User: An exposed phenylalanine sits among charged side chains on the strands of my target, an addiction module toxin of the RelE/StbE family from Pseudomonadota. What does this site want from a 65-residue minibinder?

Target: MGMRIIAFSTLRDYADKHPAAKVALIRWHTVMKAGTFASMSEVQSAFPKAKVLNADRVRFPISGGNYRLIAAFDFEKQIVFVKFLGAHAEYDAVDALTVSQY

Starting binder: MSFEELMRMVRRLRRAGYSIQQAMDILLPLLDEAEGRGDPEAISGVPRALNEANEMKRRERRRAQ

Co-folded model of the target and the binder:
């Protein structure tokens, strides 16, 4: 009864290549998969350091902010789409509102 | 099914008047089925198709303002 994450393989593949992000990505996945979030307020309560970017996108700090994860939420379907995952400097080079790497 | 085949299906559904949300309702069980039978093409393709459908929804919302 949690969020469907699109996709777990995206997180796994990144964690394999970037061990420093692995523990934080596992934690993000665990919380997200177990949670039933009906709104951005509920997401923000579970991840107080996340930043709501617009009506459906949220930016999450990963590993103390060394990495950034952008996800788009479909609350009706209970799906979370990973749109960007990268180091802080890579994040600075993308348009957070439109990026779709996966 | 490949990503390309899945996207042809999504576009056909959209032309027939189905919403993006209805197309995602069709794609989600396909992912569960692909994972269950170990179909690597669909395991890769269905998440990509779901992500692209979500992007189509974002673009449609912007035009509707």
């Amino acid at each position: 009864m949690g969020m469907r994450i699109i996709a777990f393989s995206t997180l796994r593949d990144y964690a394999d290549k970037h061990p420093a992000a692995k523990v934080a990505l596992i934690r993000w996945h665990t919380v997200m998969k177990a949670g039933t979030f009906a709104s951005m307020s509920e997401v923000q309560s579970a991840f107080p350091k996340a930043k709501v970017l617009n009506a459906d996108r949220v930016r999450f700090p990963i590993s103390g902010g060394n990495y950034r994860l952008i996800a788009a939420f479909d609350f009706e379907k209970q799906i979370v789409f990973v749109k960007f995952l990268g180091a802080h400097a890579e994040y600075d080079a993308v348009d957070a509102l439109t990026v779709s790497q996966y | 099914m490949s990503f390309e085949e899945l996207m042809r299906m999504v576009r056909r559904l959209r032309r027939a008047g189905y919403s993006i949300q209805q197309a995602m309702d069709i794609l989600l069980p396909l992912l569960d089925e692909a994972e269950g039978r170990g179909d690597p093409e669909a395991i890769s393709g269905v998440p990509r198709a779901l992500n692209e459908a979500n992007e189509m929804k974002r673009r449609e919302r912007r035009r509707a303002q």

Expert: The structures here are computed, so every effect on binding is a prediction, not a measurement. The binder meets the site with its second and third helices. Each variant is compared with the working design, meaning the best so far, initially your starting sequence.

User: Would you expect N54S to loosen the binder's hold?

Expert: Yes, the predicted hold is far looser. In helix 3, N54 rests against the target's F81 and hydrogen-bonds to its K83. Serine does the same, and only a contact between binder R58 and target T98 disappears, so the contacts don't explain a loss this large.

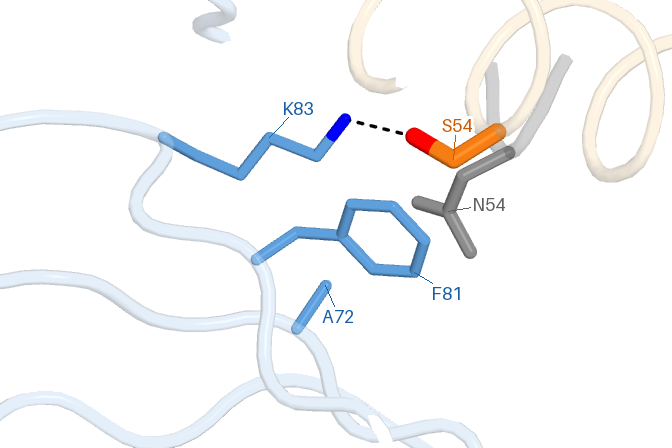
N54S beside target A72, F81 and K83, with the old side chain gray, the new one orange and target residues blue. The close-ups each come from a single predicted structure, whose polar contacts are dashed; the text goes by what most predictions agree on, which may be fewer bonds.

User: E55A: good idea or bad idea for binding?

Expert: Bad idea; predicted binding drops sharply. E55, in helix 3, forms salt bridges with target R57 and K83 and lies against target S100. Alanine only grazes K83. Binder R58 also replaces R61 as the partner of target D56, but the likely cost is losing the acid that faces a basic patch.

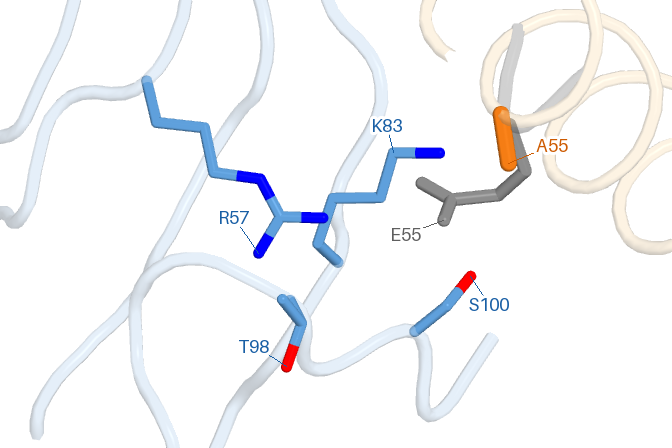
E55A with target R57, K83, T98 and S100.

User: What consequence does G36A have for binding?

Expert: Essentially none is predicted. Neither glycine nor alanine at this helix 2 position makes lasting contact with the target, and the working design keeps glycine.

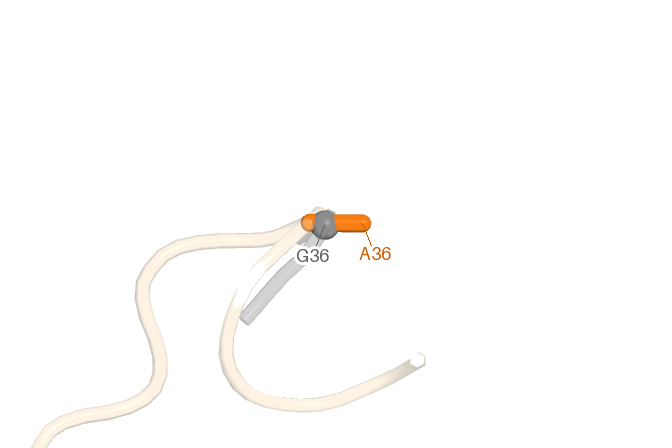
G36A, with no target residue near enough to draw.

User: What does N54E do to binding?

Expert: It weakens predicted binding. Glutamate keeps the contact with target F81 and turns the hydrogen bond to target K83 into a salt bridge, while binder E55 gains a hydrogen bond to target S100. But the new charge sits near target D56, and that repulsion may outweigh the gains.

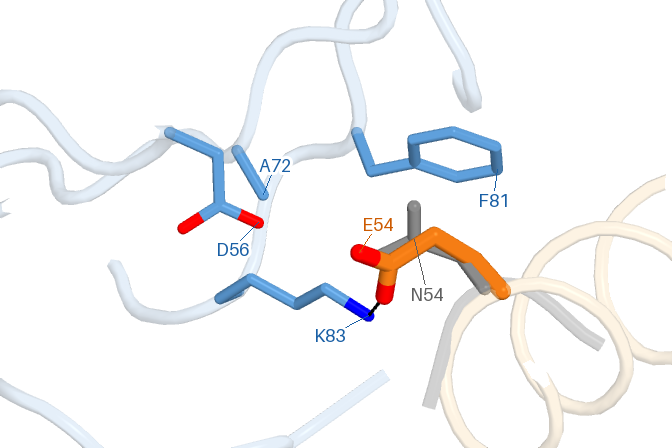
N54E among target D56, A72, F81 and K83.

User: Would you expect L28V+D32F+N54V to loosen the hold?

Expert: Yes, the modelled hold is much looser. In helix 2, L28 lies against target R4 and I79, and D32 pairs with that arginine; N54 meets target F81 and K83. The variant shortens the leucine and replaces the polar groups with hydrophobic ones. It cannot be placed reliably on the target, and no single edit can take the blame.

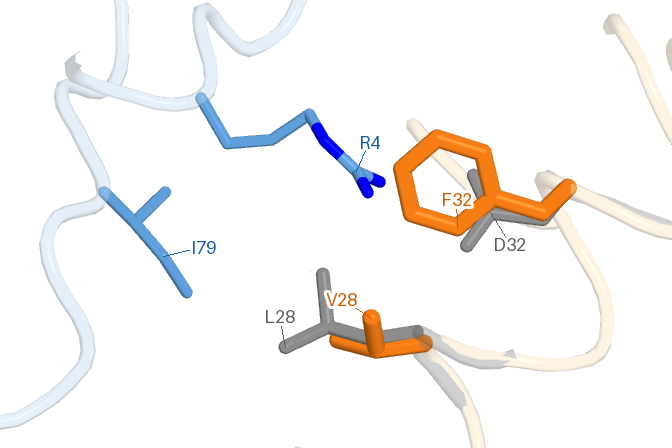
L28V and D32F near target R4 and I79, with the variant laid onto the earlier design's pose.

User: Is R58L a good or bad idea for binding?

Expert: Neither, really; predicted binding holds steady. R58, in helix 3, touches target T98 but sits near the like charge of target R57. Leucine removes that charge and just brushes target D56. Meanwhile, binder Q21 loses its hydrogen bond to target D74, and binder L28 leaves target R4. Relief and losses may cancel, and the edit is not kept.

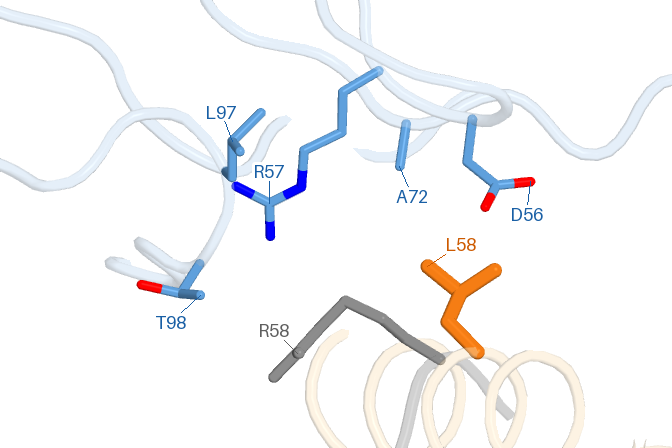
R58L with target D56, R57, A72, L97 and T98.

User: What consequence does E55M have?

Expert: Computed binding becomes far weaker. Methionine has roughly glutamate's reach but cannot form its salt bridges to target R57 and K83, and no dependable bound arrangement emerges. Taken with E55A, this suggests that the position needs negative charge.

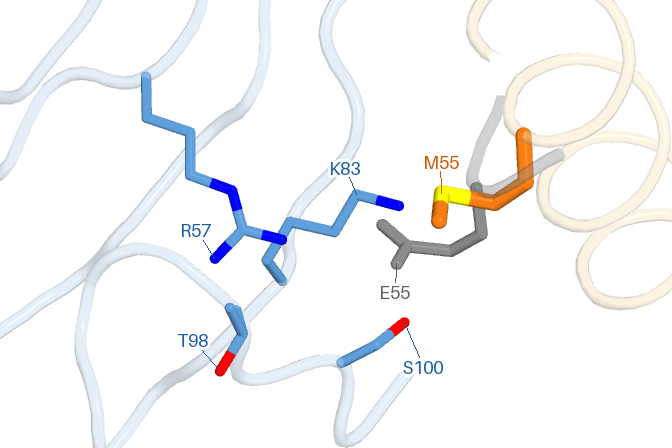
E55M with target R57, K83, T98 and S100.

User: What does D25Y do to binding?

Expert: It is predicted to weaken it. D25, in helix 2, forms a salt bridge with target K77. Tyrosine lies along that lysine and hydrogen-bonds to it, apparently a poor substitute for a charge pair. Binder Q21, L28 and R58 also lose contacts with target D74, I79 and T98, respectively.

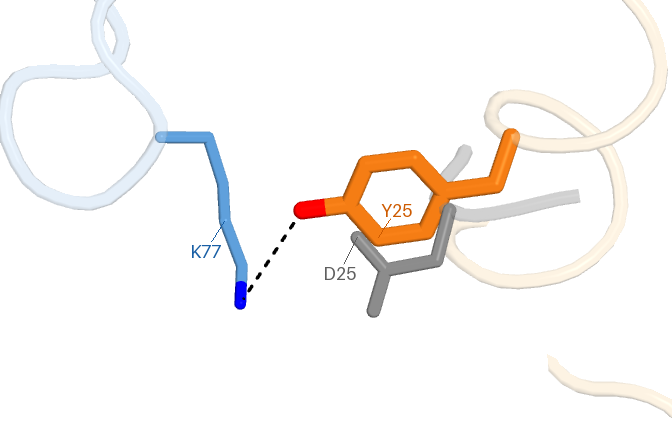
D25Y beside target K77.

User: Would you expect N51S to loosen the hold?

Expert: No, the predicted hold tightens. N51, in helix 3, hydrogen-bonds to target K83, S100 and the backbone of Y102, and leans on that tyrosine. Serine gives up the S100 bond and the packing, but keeps the bonds to K83 and the Y102 backbone and adds a backbone hydrogen bond with K83. The smaller side chain may let the helix seat more comfortably. N51S enters the working design.

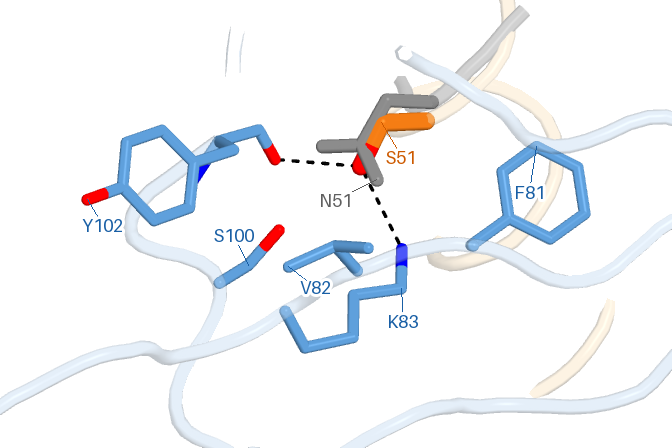
N51S with target F81, V82, K83, S100 and Y102.

User: Q21S: good idea or bad?

Expert: Neither; modelled binding stays about level. Q21, in helix 2, hydrogen-bonds to target E76 and rests on target K77. Serine instead hydrogen-bonds to K77, including through backbone, while binder L50 loses touch with target I6. It looks like an even trade, and the working design is unchanged.

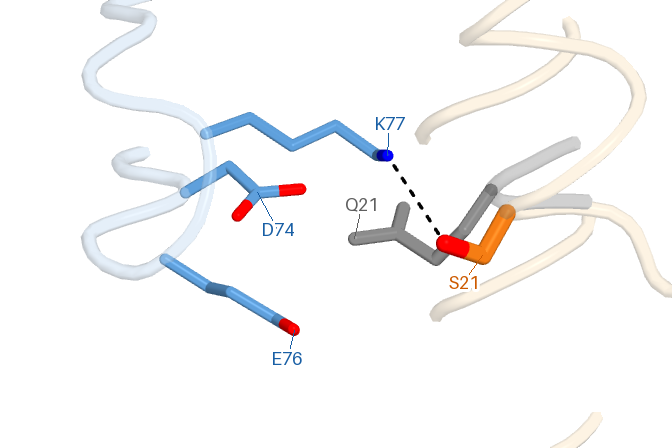
Q21S near target D74, E76 and K77.

User: What consequence does N54H have for binding?

Expert: Predicted binding becomes much weaker. Histidine stays against target F81 but hydrogen-bonds to target D56 instead of K83, and binder E55 comes away from target S100. The ring may be hard to accommodate among these neighbours.

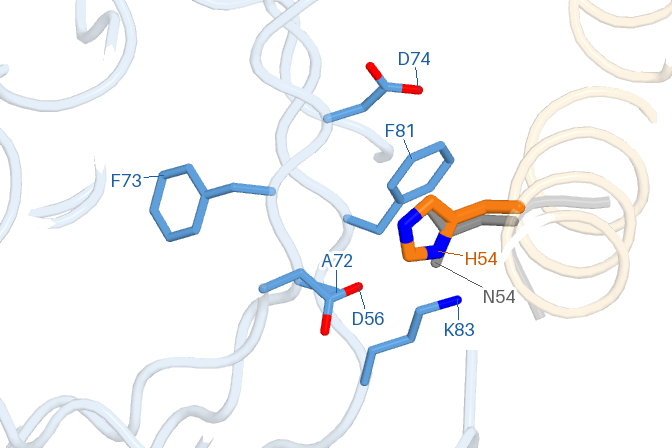
N54H among target D56, A72, F73, D74, F81 and K83.

User: What does P29A do to binding?

Expert: It greatly weakens computed binding. Neither residue at this helix 2 position keeps contact with the target, so the effect is presumably indirect. Proline can bend a helix, and that shape may position other side chains. With alanine, binder Q21, P47 and L50 lose contacts with target E76, A7 and I6, respectively, although binder R58 gains a salt bridge to target D56.

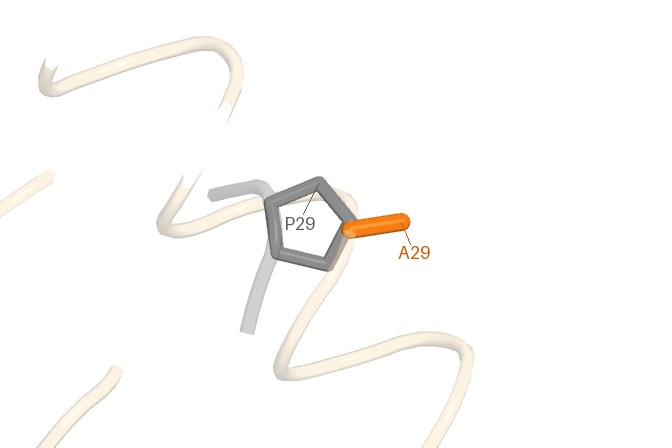
P29A, with no target residue within drawing distance.

User: Would you expect Q21S+N54H+E55D to loosen the hold?

Expert: No, it is predicted to tighten it. S21 again trades a hydrogen bond to target E76 for bonds to target K77. H54 swaps target K83 for D56 as its hydrogen-bond partner and lies against target D74 and F81. D55 leaves target S100 but keeps the salt bridges to target R57 and K83. Binder L50 and S51 now reach F81, and binder R58 shifts from target R57 toward D56, while binder P47 loses its packing on target A7.

Alone, Q21S is neutral and N54H very unfavourable in the predictions. Perhaps the shorter acid makes room for histidine, but no variant isolates E55D, so the credit belongs to the combination. All three edits join the working design.

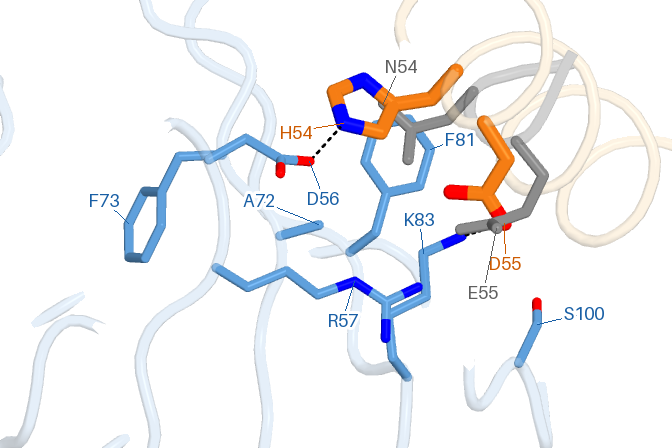
N54H and E55D with target D56, R57, A72, F73, F81, K83 and S100.

User: L50I+S51A+K57S: good idea or bad idea?

Expert: Bad idea; expected affinity falls steeply. All three sit in helix 3. I50 keeps leucine's contact with target F81 and adds target I6, but A51 loses serine's hydrogen bonds to target K83 and Y102, and S57 loses lysine's salt bridge to target D74. Binder H54 also turns from target D56 and D74 toward K83, and binder M24 leaves F81. The lost polar pairings are a plausible cause, though the edits' effects cannot be separated.

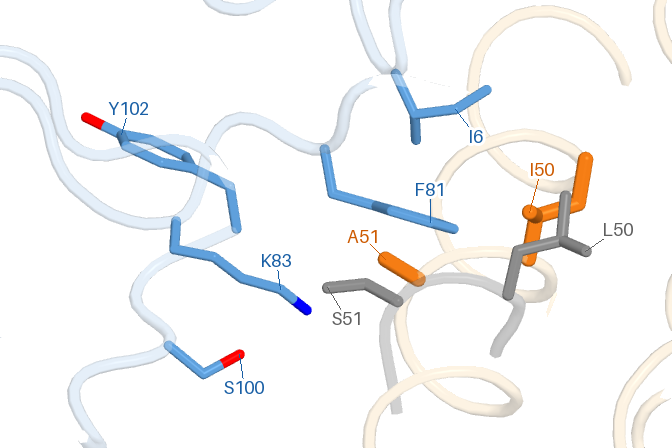
S51A and L50I with target I6, F81, K83, S100 and Y102.

User: What consequence does R58M have?

Expert: Predicted binding becomes stronger. In the working design, R58 lies against target D56 and forms a salt bridge with it. Methionine keeps only the packing, so the contacts alone don't explain the gain. An exposed salt bridge can be worth little, and a flexible, neutral chain may suit a spot near target R57. Leucine makes little difference in the starting design, so shape or the changed surroundings probably matter too. R58M is carried forward.

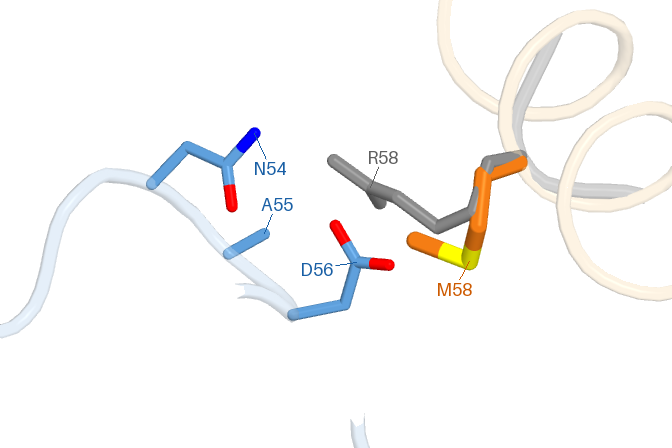
R58M beside the target's N54, A55 and D56.

User: What does G36A do to binding in this working design?

Expert: Nothing notable; predicted binding holds steady. The position still has no persistent partner on the target with either residue, and glycine stays.

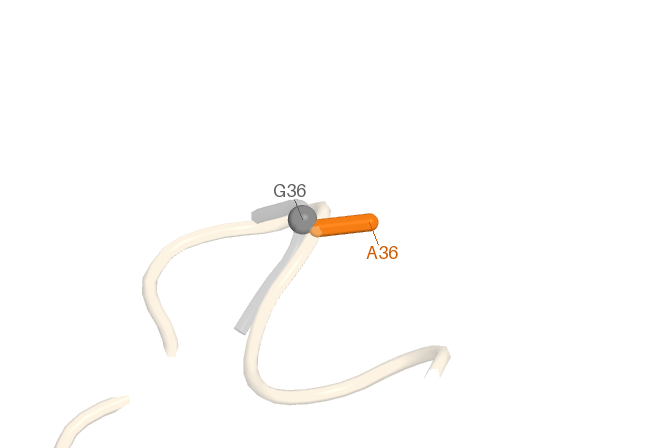
G36A, with no target residue close enough to show.

User: Would you expect P47G to loosen the hold?

Expert: No, the modelled hold tightens. P47, in helix 3, only skims target I6 and A7, and glycine only skims I6. The gains appear elsewhere: binder L31 settles against target R4, binder E35 forms a salt bridge with that arginine, and binder H54 presses against target D56. Removing the rigid ring may let the helices adjust their fit. P47G joins the working design.

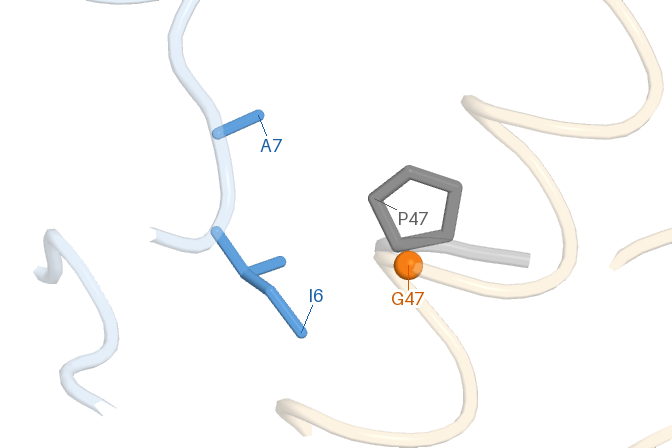
P47G near target I6 and A7.

User: Which design comes out best, and what does this target want?

Expert: The best carries Q21S+P47G+N51S+N54H+E55D+R58M. It is predicted to bind far better than the start, and its interface is modelled with confidence.

Final binder: MSFEELMRMVRRLRRAGYSISQAMDILLPLLDEAEGRGDPEAISGVGRALSEAHDMKMRERRRAQ

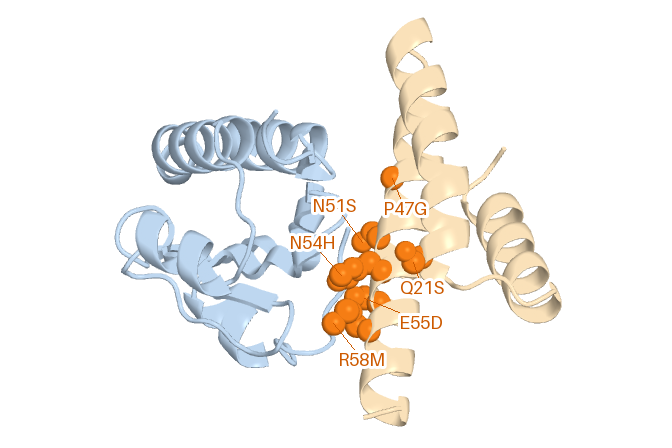
The whole final complex, with the target pale blue, the binder pale orange and side chains that differ from the start as orange spheres.

The predictions favor covering target F81 with binder M24, L50, S51 and H54, and matching the charges around it. On helix 3, they favor a small hydrogen-bonding residue at 51 for target K83 and the Y102 backbone, an acid at 55 for target R57 and K83, and methionine at 58 against target D56. Lysine at 57 pairs with target D74, though its contribution is never isolated. Histidine at 54 is favored only in the company of binder S21 and D55.

On helix 2, the favored design offers S21 and an acid at 25 to target K77, hydrophobic L28 and L31 to target I79 and I6, and acids at 32 and 35 to target R4. Backbone shape seems to count too, with proline preferred at binder position 29 and glycine at 47.

The predictions argue against removing the binder's negative charge at 55 or 25, swapping its P29 for alanine, or changing position 54 on its own to serine, glutamate or histidine. They favor judging neighbouring positions such as 54 and 55 together.